Minibinder variants against a Prevotella transposase/invertase

The target is a transposase/invertase of the TIGR01784 family from Prevotella.

Target sequence: MKIDGLSPMERMAYEQNLYAYRDIKNGLDSAWRIGFEEGFAKGFAKGFAKGFAEEEFKTKKRAARMMKAKGFDVSVISEITGLSEDQIVKL

Starting binder sequence: MTPDEARKIAILEELESIMGSLRDVQAELKREAKTEPTRAGFQMEANQAIYNRVNALYNRTVRELA

Structure prediction before any mutation:
């Protein structure tokens, strides 16, 4: 796991998400040789974004549970994971 | 040492432990990506972002002790 040398979180997260999306898509390239219509490509991109949001949420919950076990304040856990404090309390 | 400094040192130790756990998760996800590249890839990206934020908090806490 590597962090590059520049890390304002908002800029880094945007760029890393974009690059990771392209890397994942390239890794699937051999399986996706069907021609695209504009509507098909839009549907794929929408499903891809939804799948990412679902897996992101699962990963955030896992990290939040780790931090709760260590006794961190809910506000700190919220800052790190992006989950609302209400979501963290319910875990 | 002051109570505030002791609290920050304890936080640093726990943050180091969490970063270690996140590295272990990332290694597991990398292995899973060989057979489930889309799902594991999404999880790897999210895990990396969380690691970056924990590391930033670690560095900020170190600066507050200086």
């Amino acid at each position: 796991m590597k962090i590059d040398g520049l890390s304002p979180m908002e800029r880094m997260a945007y760029e890393q998400n974009l690059y990771a999306y392209r890397d994942i898509k390239n890794g699937l390239d051999s399986a996706w040789r069907i021609g695209f219509e504009e509507g098909f490509a839009k549907g794929f991109a929408k499903g891809f974004a939804k799948g990412f949001a679902e897996e992101e949420f699962k990963t955030k919950k896992r990290a939040a549970r780790m931090m709760k076990a260590k006794g961190f304040d809910v506000s700190v856990i919220s800052e790190i994971t992006g989950l609302s404090e209400d979501q963290i309390v319910k875990l | 040492m002051t109570p505030d400094e002791a609290r920050k040192i304890a936080i640093l130790e726990e943050l180091e432990s969490i970063m270690g756990s996140l590295r272990d998760v990332q290694a597991e996800l990398k292995r899973e990506a060989k057979t489930e590249p889309t799902r594991a890839g999404f999880q790897m990206e999210a895990n990396q972002a969380i690691y970056n934020r924990v590391n930033a908090l670690y560095n900020r806490t170190v600066r507050e002790l200086a």

All structures and binding outcomes here are computed predictions rather than measurements.

Problem: Would the binder change Q48->I disrupt predicted binding?

Solution: Yes, predicted binding suffers. This helix 2 position trades a polar amide for a hydrophobic branch, but neither version docks reliably, so contacts cannot explain the result. The start remains the best design so far.

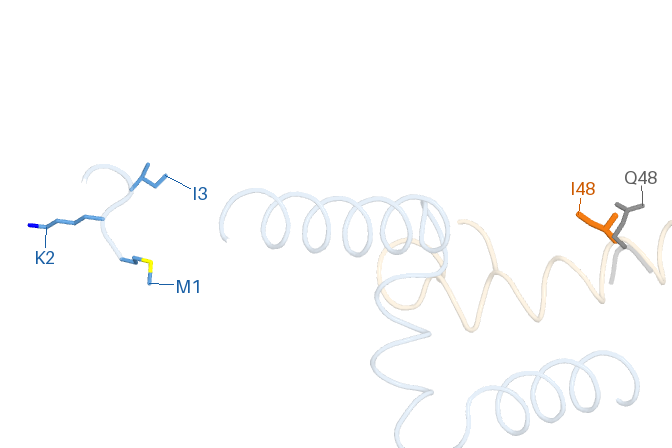
Q48->I, with the old side chain gray, the new one orange, and target M1, K2 and I3 blue. Dashes in these pictures mark polar contacts in a single prediction; the text goes by what most predictions agree on, which may be fewer bonds.

Problem: In the model, does R53->Y tighten or loosen the complex?

Solution: It loosens the modelled complex and is dropped. An aromatic ring replaces a positive charge on binder helix 2, with the binder's placement uncertain before and after.

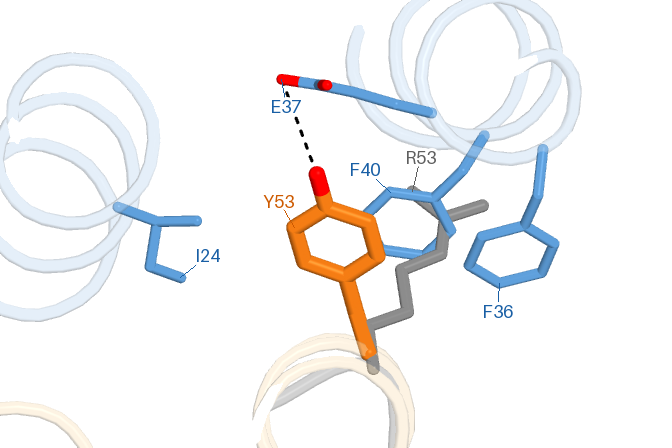
R53->Y with target I24, F36, E37 and F40, the old binder overlaid on the new pose.

Problem: If the I50->V/R60->A variant were made, would it be expected to lose grip?

Solution: Yes, its predicted grip loosens. Both changes shorten side chains on binder helix 2, and no dependable interface appears. Neither is kept.

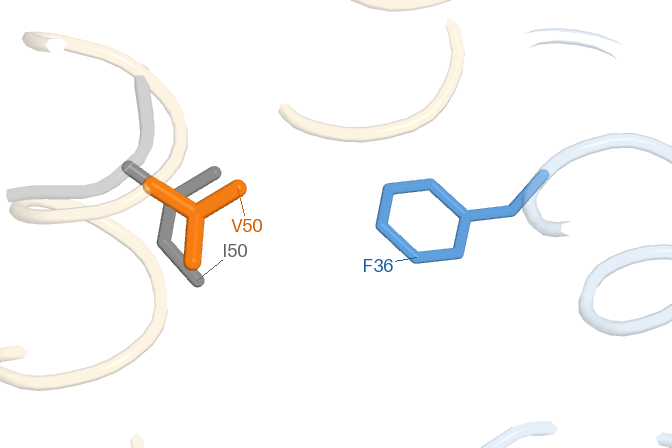
I50->V with target F36, the old binder overlaid on the new pose.

Problem: Would N47->E/R60->A disrupt modelled binding?

Solution: Yes, modelled binding weakens. The pair makes binder helix 2 more negative without settling where it docks, and is set aside.

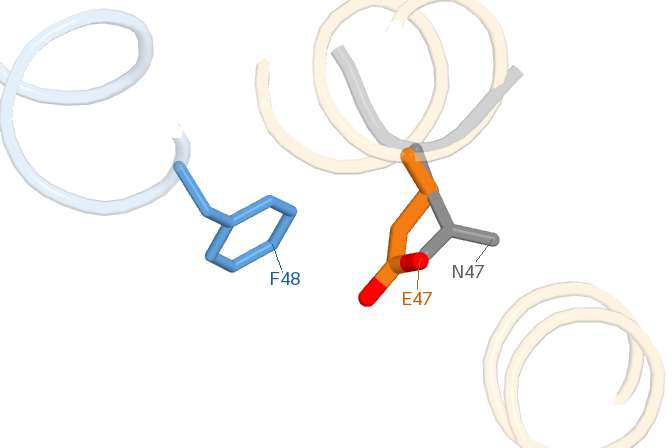
N47->E with target F48, the old binder overlaid on the new pose.

Problem: Does I18->D tighten or loosen the computed complex?

Solution: The computed complex loosens, so binder I18 stays. Aspartate puts a charge at a hydrophobic position on helix 1 and generally suits helices poorly, though no trustworthy contacts confirm either explanation.

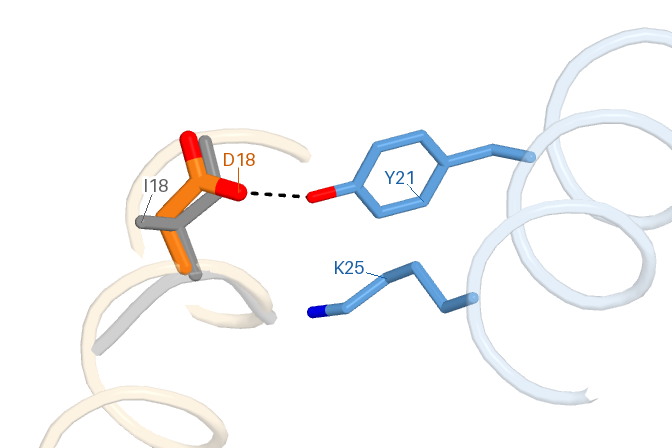
I18->D with target Y21 and K25, the old binder overlaid on the new pose.

Problem: Would an R53->E/R60->M variant be predicted to lose grip?

Solution: Yes, its predicted grip slackens. Binder helix 2 gives up two positive charges and still has no clear placement. The start remains in use.

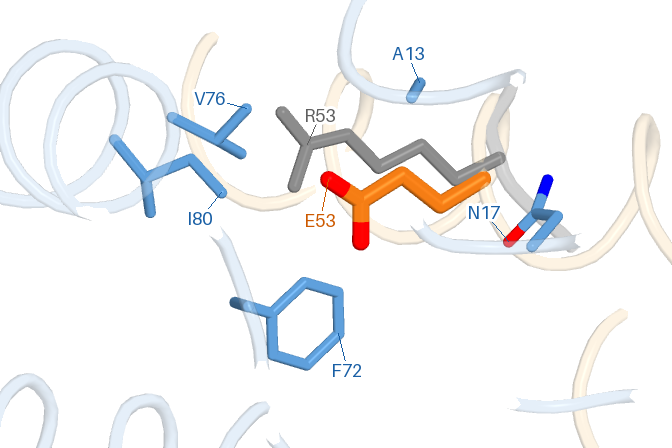
R53->E with target A13, N17, F72, V76 and I80, the old binder overlaid on the new pose.

Problem: Would E45->I/L57->I disrupt predicted binding?

Solution: No, it enhances predicted binding, and both changes carry forward. The binder now docks convincingly: on helix 2, its I45 rests against target E10 and F52, and its I57 against target I80. Isoleucine plausibly suits the aromatic ring and avoids the repulsion between two glutamates, but this round cannot divide the credit between the changes.

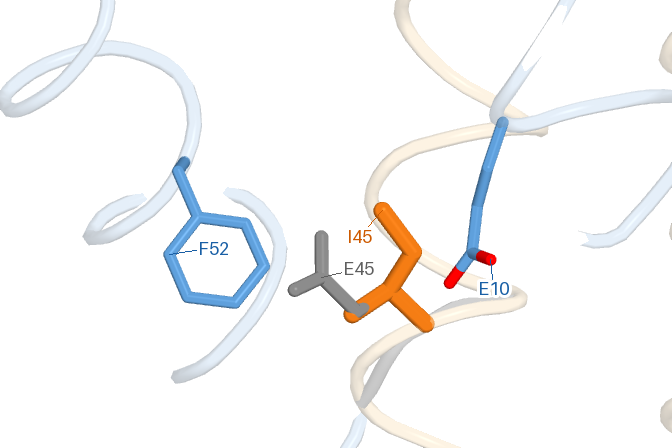
E45->I with target E10 and F52, the old binder overlaid on the new pose.

Problem: In the model, does V25->I/F42->Y tighten or loosen the complex?

Solution: It loosens the modelled complex relative to the best design so far, and is dropped. Beforehand, binder V25 on helix 1 meets target R62, and binder F42 on helix 2 nestles among target F48, G51, F52 and E55. Afterward, docking is uncertain. The added hydroxyl may fit that largely nonpolar patch poorly, though either change could be responsible.

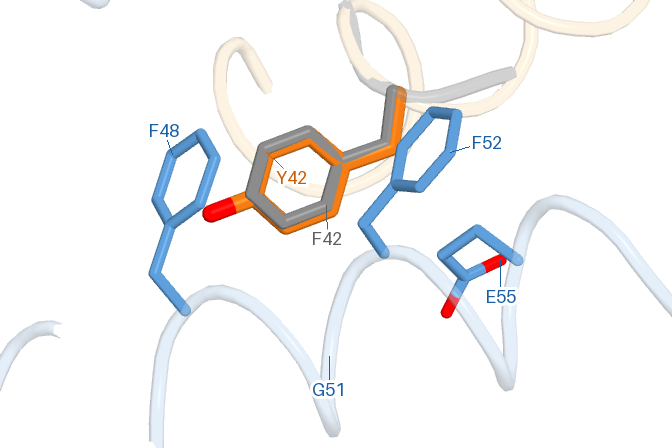
F42->Y with target F48, G51, F52 and E55, the variant overlaid on the earlier pose.

Problem: If made, would A6->R/I45->T be expected to lose grip?

Solution: Yes, its expected grip loosens, and neither change stays. Binder A6 on helix 1 has no lasting target contact to lose, whereas binder I45 lies against target E10 and F52. The smaller, polar threonine is thus the likelier, though unproven, reason the variant has no reliable placement.

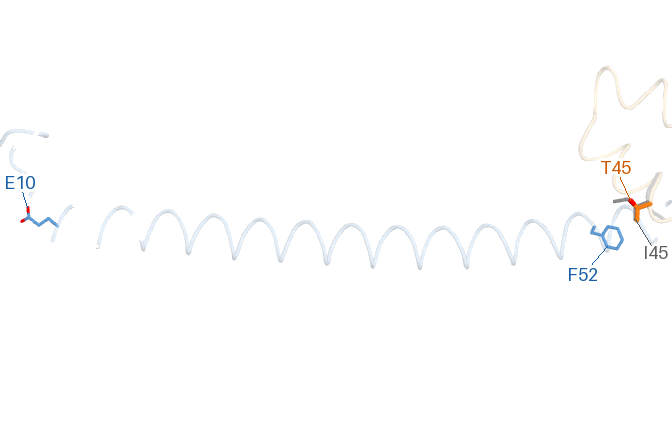
I45->T with target E10 and F52.

Problem: Would I11->L disrupt computed binding?

Solution: No, computed binding improves, and the change carries forward. Neither side chain at this helix 1 position contacts the target consistently. Elsewhere, binder I18, V25 and I57 gain contacts with target F72, M66 and E79, respectively, suggesting an indirect effect on how the helices sit.

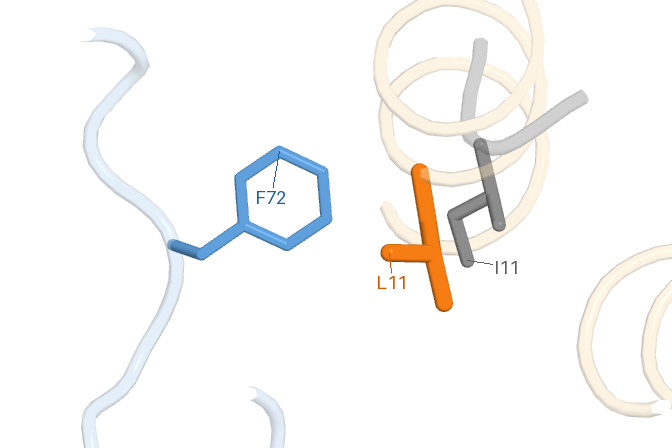
I11->L with target F72.

Problem: Does L15->V/R60->K tighten or loosen the modelled complex?

Solution: It loosens the modelled complex greatly and is discarded. On binder helix 1, V15 actually engages target F72 more than leucine does, and contact with target M66 passes from binder V25 to L22. On helix 2, however, binder K60 fails to keep arginine's salt bridge to target E79, and binder R53 loses its own bridge and I57 its packing there. These losses may outweigh the gains, although neither change is tested alone.

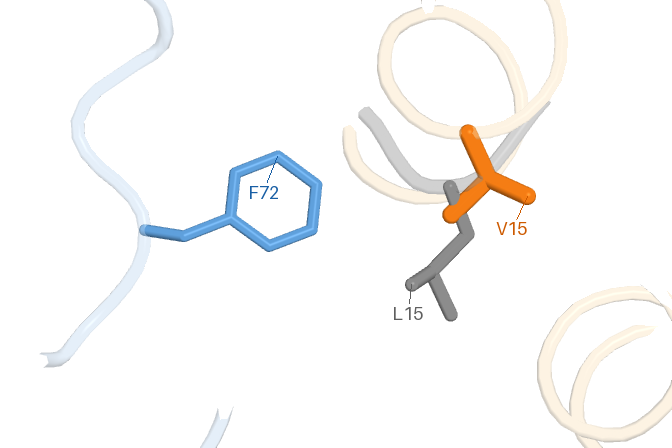
L15->V with target F72.

Problem: Would an I45->R variant be predicted to lose grip?

Solution: Yes, its predicted grip loosens sharply, so isoleucine stays. Binder I45 contacts target L6, E10 and F52, while arginine retains only F52. Binder V25 and I57 also lose their packing against target M66 and E79, respectively. A long, charged side chain seems a poor substitute for a compact hydrophobic one.

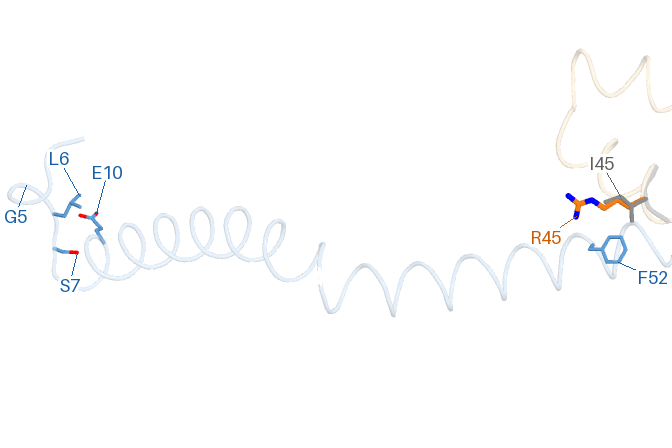
I45->R with target G5, L6, S7, E10 and F52.

Problem: Would Q43->K disrupt predicted binding?

Solution: Yes, predicted binding is severely disrupted, and the change is dropped. Binder Q43 on helix 2 lies against target E55 and hydrogen bonds to it, whereas the lysine variant has no dependable interface. Lysine could in principle pair with glutamate, but nearby target K58 and R62 may repel it.

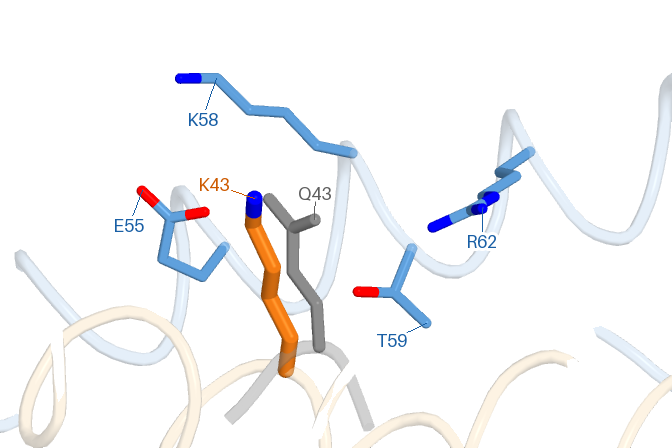
Q43->K with target E55, K58, T59 and R62.

Problem: In the model, does R53->P tighten or loosen the complex?

Solution: The modelled complex becomes far looser, so arginine stays. Binder R53 forms a salt bridge with target E79, hydrogen bonds to its backbone and leans on target I80. With proline, docking is uncertain, probably because it cannot make those polar bonds and tends to break helices.

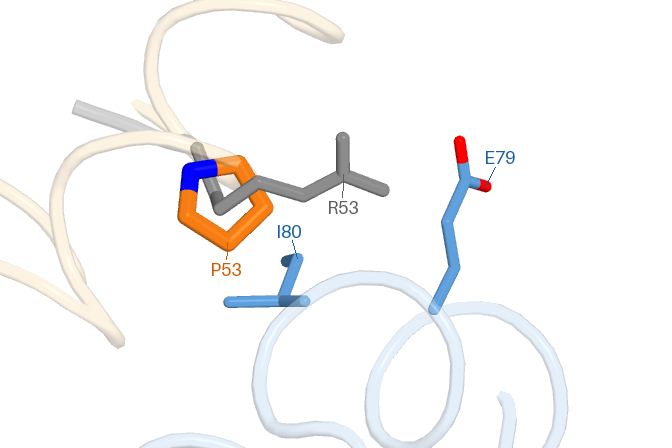
R53->P with target E79 and I80, the variant overlaid on the earlier pose.

Problem: If made, would I45->N be expected to lose grip?

Solution: Yes, its expected grip is much weaker, and it is rejected. Where isoleucine meets target L6, E10 and F52, asparagine only grazes F52, and the binder shifts. Together with the glutamate, threonine and arginine versions, this suggests that binder position 45 needs hydrophobic bulk.

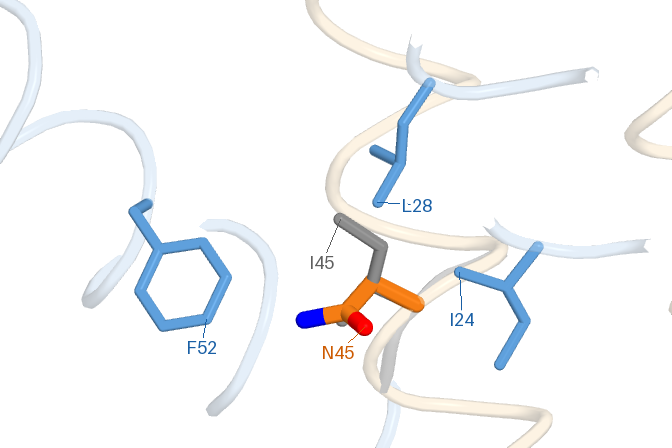
I45->N with target I24, L28 and F52, the old binder overlaid on the new pose.

Problem: Would L22->Y/A33->L disrupt modelled binding?

Solution: Yes, modelled binding falls steeply, and neither change is kept. On helix 1, binder L22 only brushes target A63 and M66, as binder A33 does target M9. Enlarging both leaves no convincing docked arrangement, perhaps because one or both sites lack room.

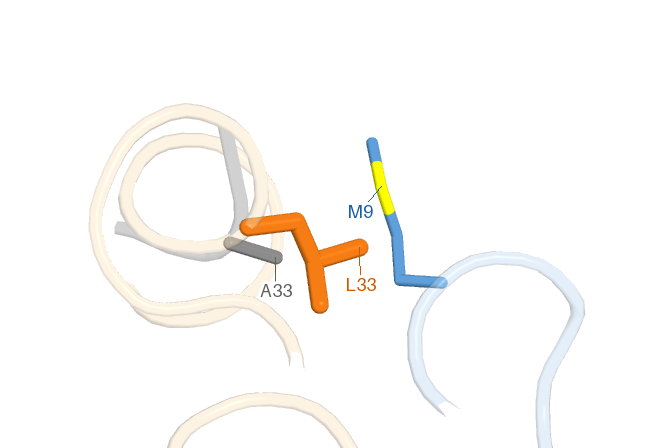
A33->L with target M9, the variant overlaid on the earlier pose.

Problem: Does V25->Y/R60->Y tighten or loosen the computed complex?

Solution: It loosens the computed complex greatly and is set aside. Binder V25 rests on target M66 and binder R60 pairs with target E79, but the variant cannot be placed reliably. Crowding at the first site, the lost charge at the second, or both could explain this.

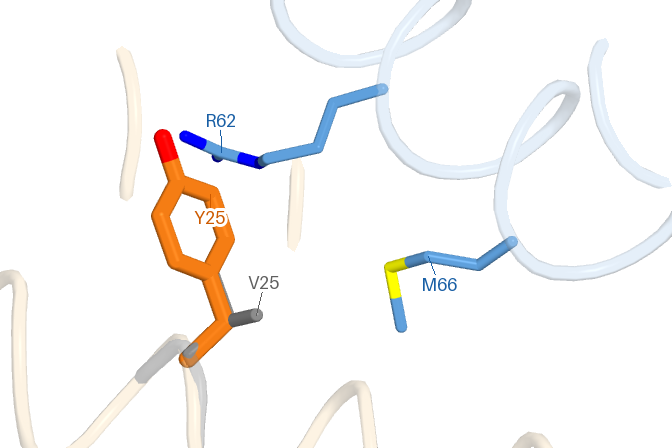
V25->Y with target R62 and M66, the variant overlaid on the earlier pose.

Problem: Would a G41->R/I50->W variant be predicted to lose grip?

Solution: Yes, its predicted grip is far looser, and the pair is dropped. On helix 2, binder G41 skims target E10, while binder I50 fits against target T59, K60 and A63. Docking becomes uncertain with the much larger replacements, either of which may push the surfaces apart.

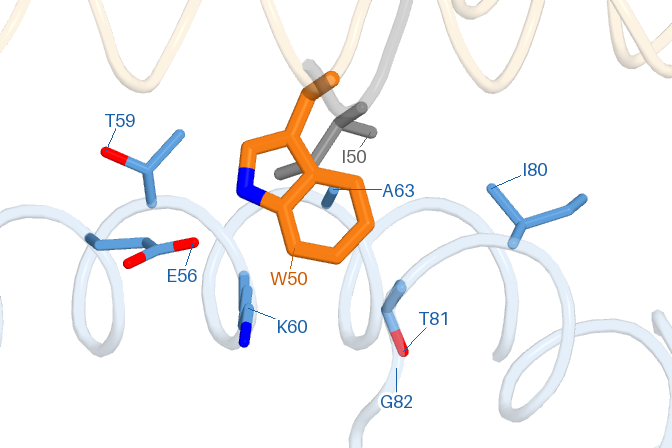
I50->W with target E56, T59, K60, A63, I80, T81 and G82.

Problem: Would E14->K disrupt predicted binding?

Solution: No, it greatly enhances predicted binding and is kept. On helix 1, binder E14 contacts target F72. Lysine keeps that contact, also lies against target G71 and hydrogen bonds to its backbone, probably because its amine can donate to a carbonyl as glutamate cannot. Binder L11, S17 and S21 gain contacts with target F72, K70 and M66, respectively, although binder R53 loses its hydrogen bond to the backbone of target E79.

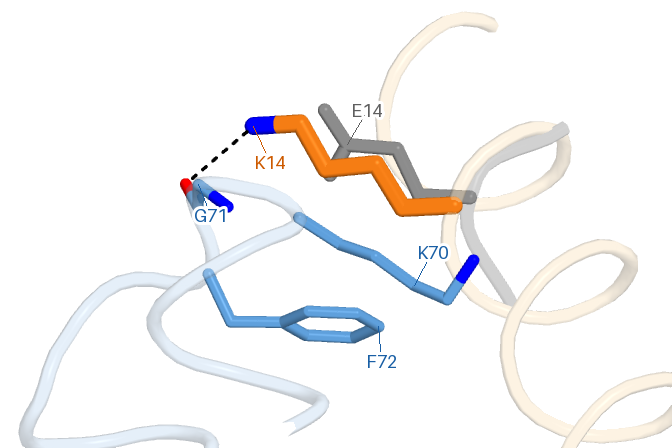
E14->K with target K70, G71 and F72.

The best design overall carries I11->L/E14->K/E45->I/L57->I. It ranks far above the start and has a confidently predicted interface.

Final binder sequence: MTPDEARKIALLEKLESIMGSLRDVQAELKREAKTEPTRAGFQMIANQAIYNRVNAIYNRTVRELA

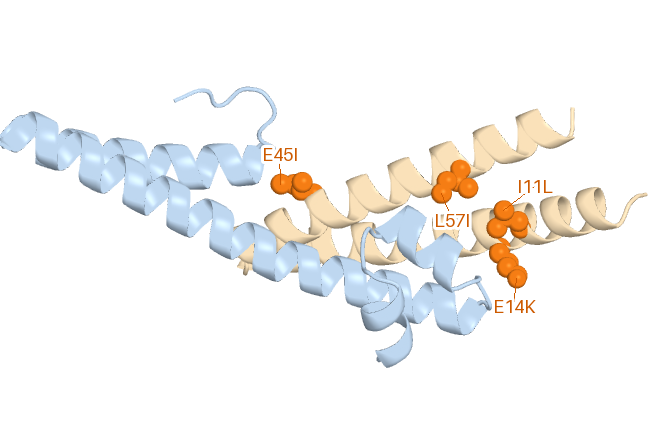
The final complex, with the target pale blue, the binder pale orange and side chains that differ from the start as orange spheres.

The predictions favor a binder that covers the target's hydrophobic patches with both helices. On helix 1, binder L11, L15 and I18 gather around target F72, while binder I18, S21 and V25 cover target M66. Binder K14 supplies a long hydrogen bond donor for the backbone of target G71, and binder S17 bonds to target K70.

On helix 2, they favor aromatic F42 and hydrophobic I45 against target F52, binder I50 against target T59, K60 and A63, and binder V54 and I57 against target I80. Polar contacts complete the surface: the binder's neutral Q43 bonds to target E55 and R62, and its R53 and R60 form salt bridges with target E79.

The predictions argue against polar or charged side chains at binder position 45, lysine at 43 and proline at 53. Less certainly, since the changes come in pairs, they also discourage replacing binder R60 or adding bulk at binder positions 22, 25, 33, 41, 42 and 50.